Student: The target is a flavoprotein domain-containing protein from Phycisphaerae: MSSQHSPLNGQRIIIGISGGIACYKTADLVSALVQMGVLVDVVMTEPATRFVTPLTFESLTGRPVFDSQWKHIDGNEPQHIKIASTADAMLIAPCTMDMLARLALGLTDDPVSLVCSAIERKKTPVLLAPSMNVAMFNQPSTQRNLQLVDDDGFKILCPGEGWQACRGKLV
My starting design is a 73-residue minibinder: NKLLEKMFDYIEKSAELYKKNGGKESREKLIKDAEDFFRKIDEESDEDDEDFKKIKIIFLLYFLVLIYFYFFD

Predicted structure:
């Protein structure tokens, strides 16, 4: 029986949002995913909440936003483990220069890096959409951190400069 | 894998057309066309191939990132 559903219908996707002006674009992306029937769990760093409120994402998804690593609703179970264990994929967009460095070093002191640390990347792909200007992108530290996360099995989305160069790494 | 090559070709051709057309395609049309394309991929794929399911998710998310973060700046 042929399905009329979107190809992503029923998938559970984590959207990790780090702080940058591109956060408003992420709100549009989340809205589109929800319209496709995706179950979206939004995770935000504190700086991201200064660009777009958690209430906006809660309204878009109909689901709670994980915006504090210290908060436990009812205190019944760790939220980051529950979110990470049920996801089919995670996308971090925007992935700022700061977030990239955090992921490269394995830091976990913000909600996005904490949830990300609980994902088994062999099972669940984690996609990074870097968001930084050319000068920041060309810094040696950024290039080093991109290599580190690539070595760790993150899927880097580099569409602004060379999505063709990323082609082989997506698989 | 033929389906994998179809997905790469789709993304590359869509990006080239966007560049050539000066970004004149509407976002709604790009999303609808992508949904139709990936629905056809889904119909041609083995429902029990879990690795291919992950690849489909990766490609569609990648294309959505292109649309929302790059094509309509």
């Amino acid at each position: 029986m042929s399905s009329q559903h979107s190809p992503l219908n029923g998938q559970r996707i984590i959207i990790g949002i780090s702080g940058g002006i591109a956060c408003y674009k992420t709100a549009d992306l989340v809205s589109a995913l929800v319209q496709m029937g995706v179950l979206v769990d939004v995770v935000m760093t504190e700086p991201a909440t200064r660009f777009v409120t958690p209430l906006t994402f809660e309204s878009l998804t109909g689901r709670p936003v994980f915006d504090s690593q210290w908060k436990h609703i009812d205190g019944n179970e760790p939220q980051h483990i529950k979110i990470a264990s049920t996801a089919d994929a995670m996308l971090i967009a925007p992935c700022t220069m700061d977030m990239l460095a955090r992921l490269a070093l394995g830091l976990t002191d913000d909600p996005v890096s904490l949830v990300c640390s609980a994902i088994e990347r062999k099972k669940t792909p984690v996609l990074l959409a870097p968001s930084m200007n050319v000068a920041m992108f060309n810094q040696p530290s950024t290039q080093r951190n991109l290599q580190l996360v690539d070595d760790d099995g993150f899927k880097i989305l580099c569409p602004g400069e060379g999505w063709q160069a990323c082609r082989g790494k997506l698989v | 894998n033929k389906l994998l090559e179809k997905m790469f070709d789709y993304i590359e051709k869509s990006a080239e057309l966007y560049k050539k057309n000066g970004g004149k395609e509407s976002r709604e049309k790009l999303i609808k066309d992508a949904e139709d394309f990936f629905r056809k991929i889904d119909e041609e794929s083995d429902e029990d191939d879990e690795d291919f399911k992950k690849i489909k998710i990766i490609f569609l998310l990648y294309f959505l990132v292109l649309i929302y973060f790059y094509f309509f700046d």
What is the site like?

Tutor: It is largely hydrophobic, with the target's Leu8, Leu29, Leu127, Leu157 and Trp163 alongside charged Lys25 and Arg167. The binder meets it mainly through helix 3. All structures and outcomes here come from computation, not experiment.

Student: Binder Phe38 rests on target Pro7, while binder Glu43 has no steady partner. Would dropping F38Y/E43Q mean missing a better binder?

Tutor: No, predicted binding is about the same, so the start remains the current lead. Tyr38 keeps the proline contact, and Gln43 stays free.

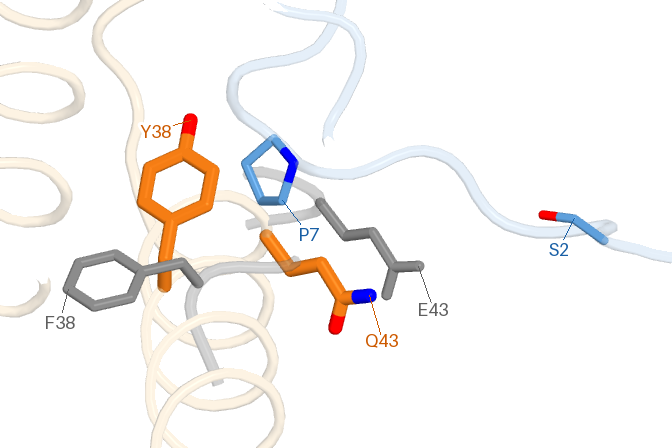
F38Y/E43Q near target Ser2 and Pro7, with old side chains gray, new ones orange and target residues blue. Dashes in these pictures mark polar contacts in a single prediction; the text follows the consensus of the predictions, so the two can differ.

Student: Binder Phe8 touches target Arg167 and Val171, while binder Ile57, Ile58 and Tyr62 cover target Leu8, Leu127 and Leu157, respectively. How would F8Y/I57Y/I58D/Y62I change the interaction?

Tutor: It is predicted to weaken it greatly. The pose changes: Tyr57 moves to target Lys123 through Pro125, and the other mutated residues disengage. Burying aspartate among leucines is one plausible cost.

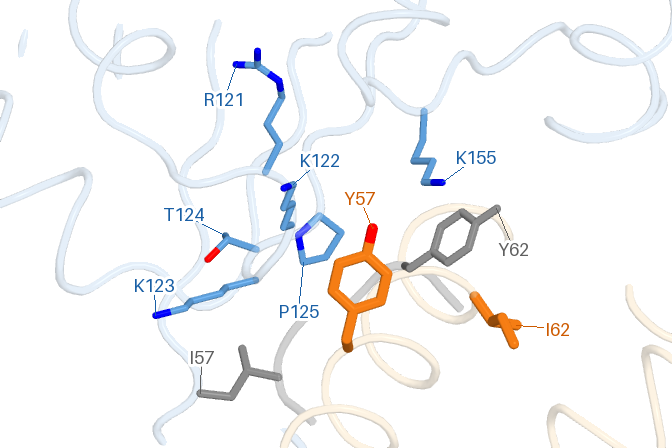
I57Y and Y62I near target Lys123, Thr124 and Pro125, with the old binder overlaid on the new pose.

Student: Binder Leu61 meets target Ile13 and Leu127, binder Leu66 meets target Trp163, and binder Tyr68 and Phe69 cover the target's Lys25 to Ala32 stretch. Before I order L61Y/L66A/Y68F/F69M, does it hurt binding?

Tutor: Yes, predicted binding suffers badly, and no reliable pose emerges. Tyrosine may crowd position 61 while alanine leaves a gap, but neither is tested alone.

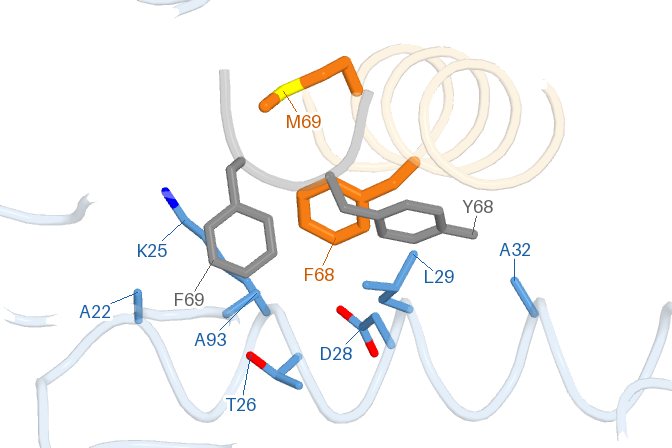
Y68F and F69M overlaid on the earlier pose, near target Lys25, Asp28 and Leu29.

Student: Binder Glu12 pairs with target Arg167, and binder Val65, Tyr68 and Tyr70 touch target Leu91, Leu29 and Pro159, respectively. Could E12N/V65L/Y68W/Y70R weaken the interaction?

Tutor: Yes, the predicted loss is large. Trp68 and Arg70 find no steady partners, Asn12 loses the salt bridge, and Leu65 keeps target Leu91 but loses Leu157. The larger side chains may not fit.

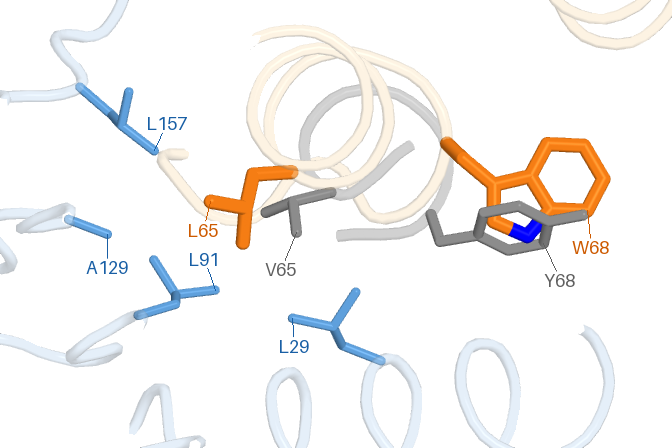
Y68W and V65L near target Leu29, Leu91 and Leu157, with the old binder overlaid on the new pose.

Student: Binder Ile11 is free, binder Leu60 covers target Pro7 and Leu8, and binder Phe8 and Tyr62 reach target Arg167 and Trp163, respectively. Does binding get worse or better with F8D/I11Y/L60Y/Y62I?

Tutor: Much worse, the predictions say. Asp8 forms a salt bridge with target Arg167, Tyr11 reaches target Trp163, and Tyr60 adds target Met36. However, Ile62 misses the tryptophan, and losing the rings at 8 and 62 may outweigh those gains.

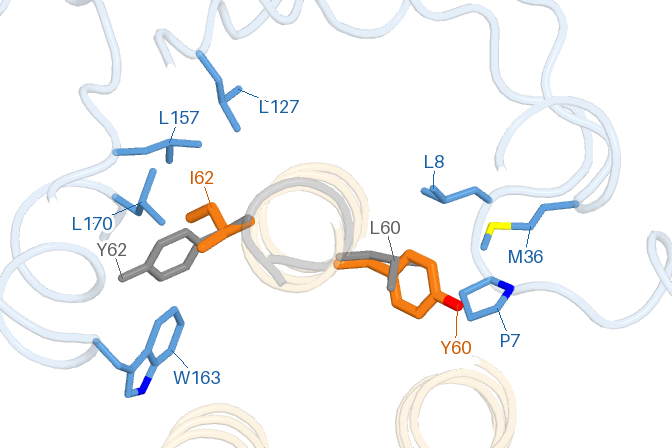
Y62I and L60Y near target Pro7, Met36, Leu157 and Trp163.

Student: Binder Lys54 hydrogen-bonds to the backbone of target Lys123, while binder Val65, Tyr68 and Phe69 cover target Leu91, Leu29 and Lys25, respectively. Predict the consequence of K54E/V65S/Y68I/F69Q.

Tutor: Far weaker engagement is expected, with no dependable pose. Serine and glutamine probably suit these nonpolar contacts poorly.

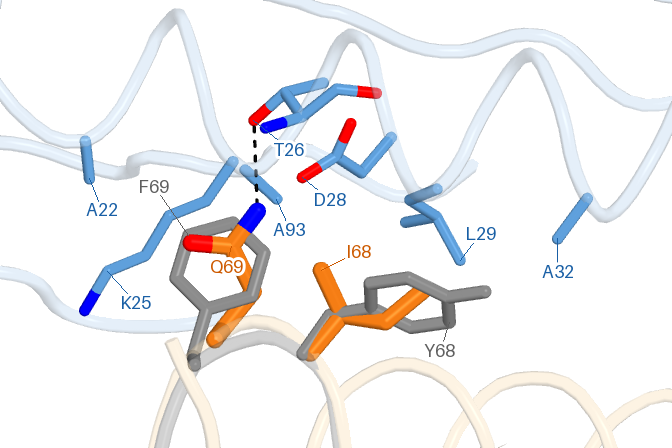
F69Q and Y68I near target Lys25, Thr26 and Leu29.

Student: Binder Phe8 and Glu12 flank target Arg167, binder Glu43 is free, and binder Phe69 touches target Ala22, Lys25, Thr26 and Ala93. Would I miss a better binder by dropping F8P/E12K/E43Q/F69L?

Tutor: No, drop it; predicted binding declines. Leu69 keeps a backbone hydrogen bond to target Lys25, but Pro8 and Lys12 disengage. Proline may disturb helix 1, and lysine would repel the arginine.

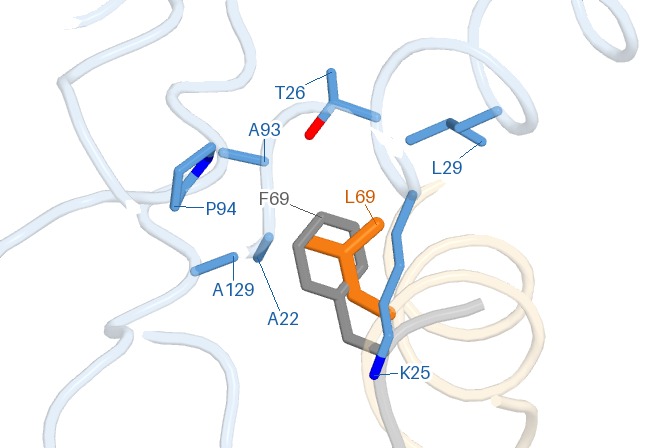
F69L near target Lys25, Leu29 and Ala93.

Student: Binder Leu61 sits against target Ile13 and Leu127, and binder Tyr70 hydrogen-bonds to the backbone of target Pro130. How would L61H/Y70F change things?

Tutor: It should weaken binding sharply, and the model finds no convincing pose. Histidine brings polarity to a greasy spot and phenylalanine lacks the bonding hydroxyl, so either could be responsible.

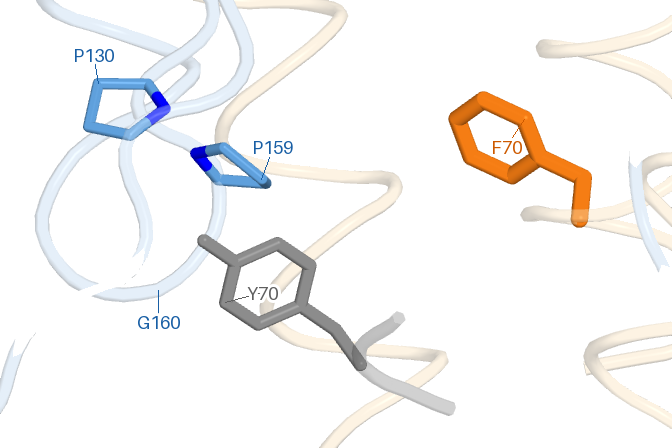
Y70F overlaid on the earlier pose, near target Pro130, Pro159 and Gly160.

Student: Binder Lys54 bonds to target Lys123, and binder Tyr62 lies against target Leu157, Trp163 and Leu170. Before K54E/Y62F goes on my order sheet, does it hurt?

Tutor: Yes, modelled binding suffers. Phe62 keeps those partners, while Glu54 touches target Pro125 and loses the hydrogen bond. That loss may matter, although the missing hydroxyl at 62 could too.

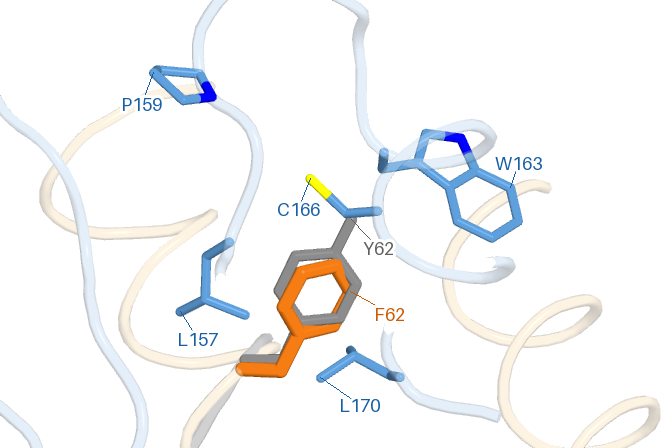
Y62F near target Leu157, Trp163 and Leu170.

Student: Binder Glu35 and Lys54 hydrogen-bond to target Ser6 and Lys123, and binder Phe59 and Leu60 touch target Val171 and Pro7, respectively. Could E35V/K54M/F59W/L60Y weaken the interaction?

Tutor: Yes, it is predicted to. Trp59 spreads over target Trp163, Arg167 and Leu170, and Tyr60 adds target Met36. But Val35 and Met54 give up their hydrogen bonds, which extra packing perhaps cannot repay.

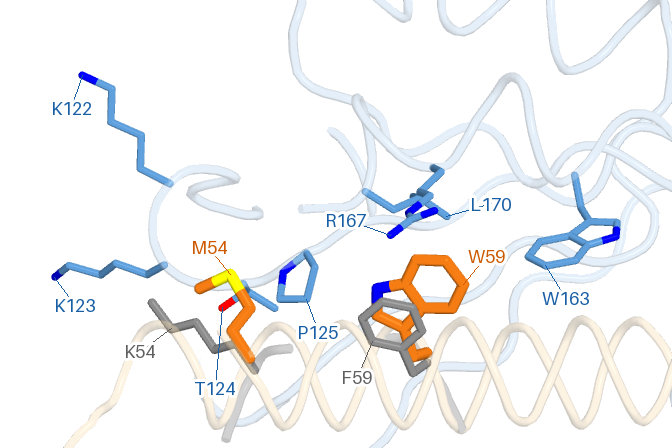
K54M and F59W near target Lys123, Pro125, Trp163 and Leu170.

Student: Binder Ile58 and Leu61 share target Leu127, binder Tyr62 covers target Leu157, and binder Leu64 meets target Leu29 and Met36. Is binding worse or better with I58V/L61S/Y62L/L64V?

Tutor: Far worse, by prediction. The binder repositions, with Val58 and Leu62 over at target Pro7 and Ser61 unpartnered. Shrinking so much of the hydrophobic face probably removes what holds it in place.

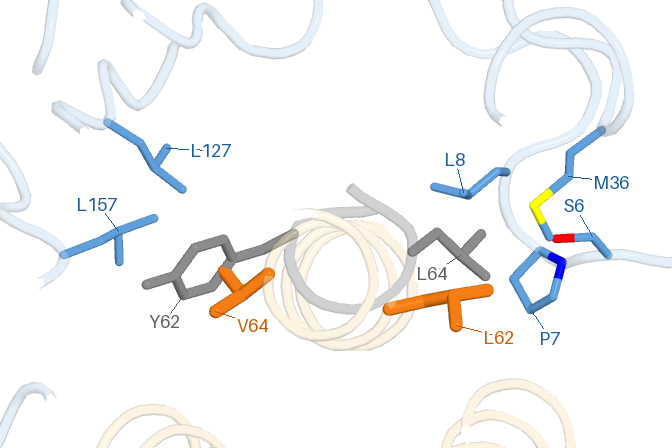
Y62L and L64V near target Pro7, Leu8 and Leu127, with the old binder overlaid on the new pose.

Student: Binder Tyr68 touches target Asp28, Leu29 and Ala32, and binder Phe69 touches target Ala22, Lys25, Thr26 and Ala93. Predict the consequence of Y68F/F69I.

Tutor: Stronger engagement is predicted, and this candidate becomes the current lead. Phe68 keeps the same partners. Ile69 retains the backbone bond to target Lys25 and contacts Thr26 and Leu29 as well. The compact side chain may sit more snugly, though the mutations share the credit.

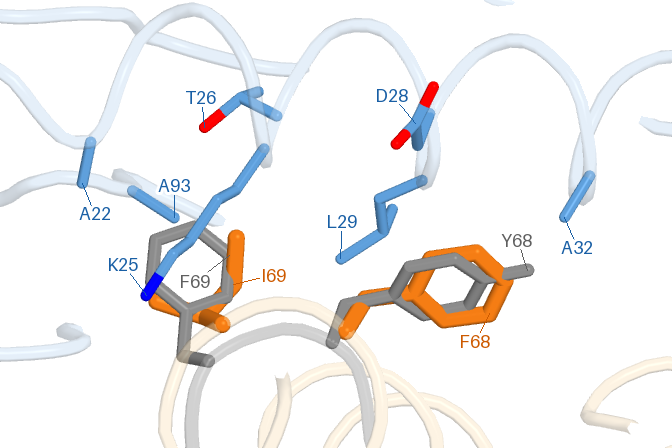
F69I and Y68F near target Lys25, Thr26, Leu29 and Ala32.

Student: In the current lead, binder Leu60 covers target Pro7 and Leu8, and binder Phe71 touches target Pro159. Would dropping L60F/F71Y cost me a better binder?

Tutor: No, it is expected to bind about the same, so the current lead stays. Phe60 adds target Met36, and Tyr71 hydrogen-bonds to the backbone of target Gly160. Lost polar contacts with target Arg167 and Ser6 may offset this.

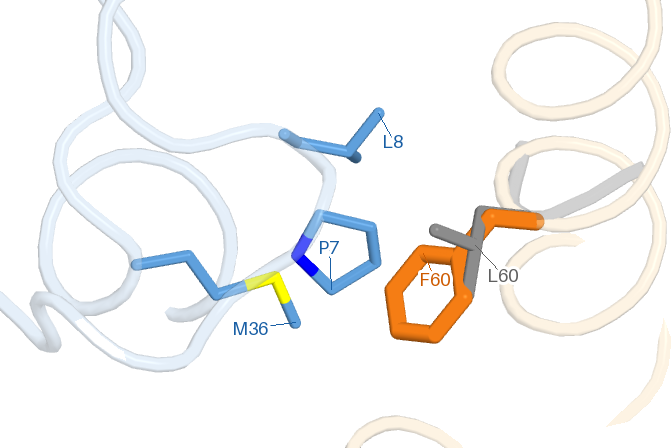
L60F near target Pro7, Leu8 and Met36.

Student: Binder Glu5 and Glu12 pair with target Arg167, binder Glu35 bonds to target Ser6, and binder Phe38 grazes target Pro7. How would E5D/E12I/E35R/F38L change the interaction?

Tutor: It would weaken it, in the model. Asp5 keeps its salt bridge and Leu38 meets the proline, but Ile12 retains only target Trp163 and Arg35 only target Met36. The lost polar contacts may contribute.

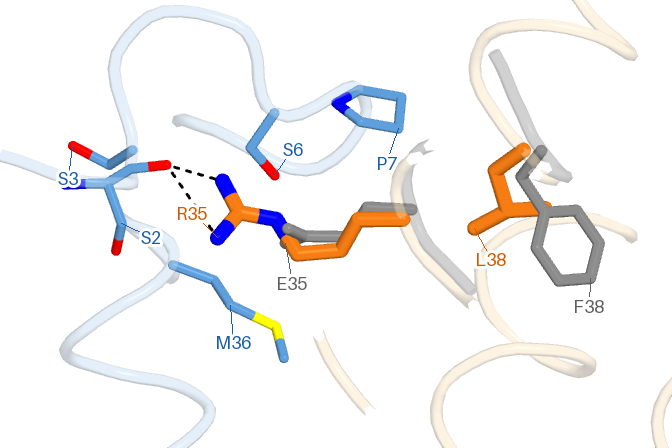
E35R and F38L near target Ser6, Pro7 and Met36.

Student: Binder Phe71 touches target Pro159, and binder Phe72 both leans on target Lys25 and bonds to it through the backbone. Before I order F71Y/F72S, does it hurt binding?

Tutor: No, it is predicted to be essentially neutral, and neither mutation is kept. Tyr71 again bonds to target Gly160. Ser72 preserves the backbone bond, suggesting that the ring there is dispensable.

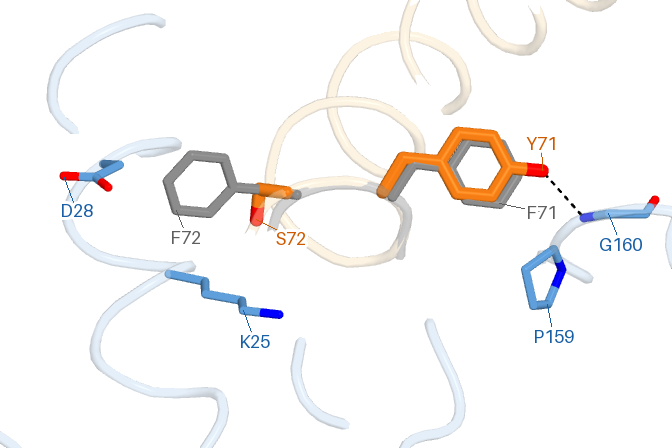
F71Y/F72S near target Lys25, Pro159 and Gly160.

Student: Binder Ile55 and Lys56 have no steady partners, binder Leu60 covers target Pro7 and Leu8, and binder Phe72 meets target Lys25. Could I55S/K56I/L60Y/F72S weaken the interaction?

Tutor: Unlikely; it is predicted to strengthen it, and becomes the current lead. Ser55 stays free, Ile56 brushes target Pro7, Tyr60 adds target Met36, and Ser72 keeps its backbone bond. Binder Phe8 also gains target Trp163 and Cys166. Broader packing may help, but Tyr60 appeared in losing candidates too, so no single mutation earns the credit.

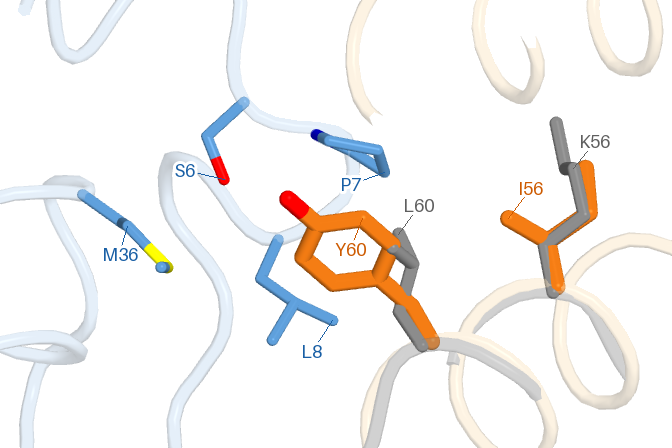
L60Y and K56I near target Pro7, Leu8 and Met36.

Student: Binder Glu12 now rests on target Trp163, and binder Ala34 is unpartnered. Does binding get worse or better with E12D/A34L?

Tutor: Worse, according to the prediction. Asp12 forms a salt bridge with target Arg167, and Leu34 stays free. Positions 8 and 12 both lose target Trp163, and that packing may be worth more than the bridge.

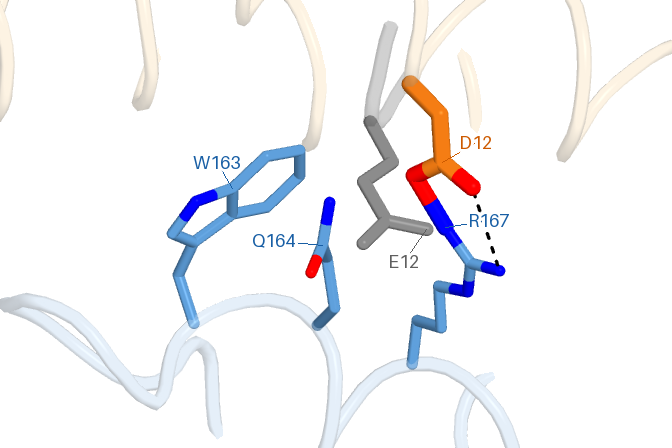
E12D near target Trp163, Gln164 and Arg167.

Student: Which design comes out best overall?

Tutor: The one combining Y68F/F69I with I55S/K56I/L60Y/F72S, which has a confidently predicted interface: NKLLEKMFDYIEKSAELYKKNGGKESREKLIKDAEDFFRKIDEESDEDDEDFKKSIIIFYLYFLVLIFIYFSD

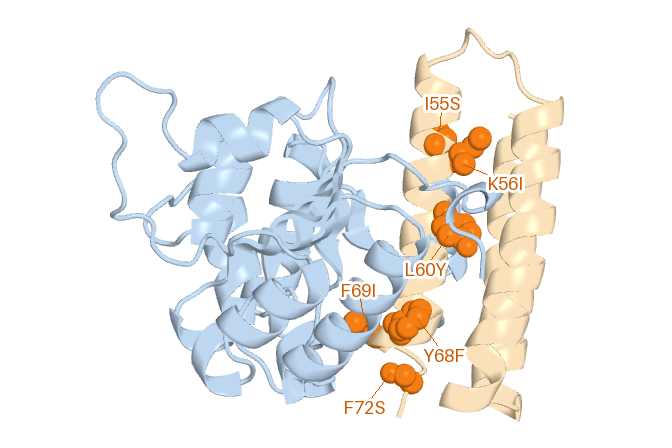
The final complex, with the target pale blue, the binder pale orange and side chains that differ from the start as orange spheres.

Student: So what does this target want from a binder?

Tutor: The predictions favor a continuous hydrophobic face on helix 3. Binder Ile57, Ile58, Leu61, Leu64 and Val65 supply aliphatic packing against the target's leucines. Binder Phe68 and Ile69 suit the surface around target Leu29, and position 60 accepts an aromatic ring reaching target Met36.

They also favor keeping binder Tyr62 and Tyr70, which combine packing with hydrogen bonds to the target's backbone, and binder Lys54 for its bond to target Lys123. On helix 1, they favor Phe8 and Glu12 against target Trp163. Binder positions 38, 71 and 72 seem more forgiving.

Avoid polar residues in the hydrophobic face, wholesale shrinking or enlargement of its side chains, and proline in helix 1. These are inferences from grouped mutations, and an added contact alone does not guarantee better predicted binding.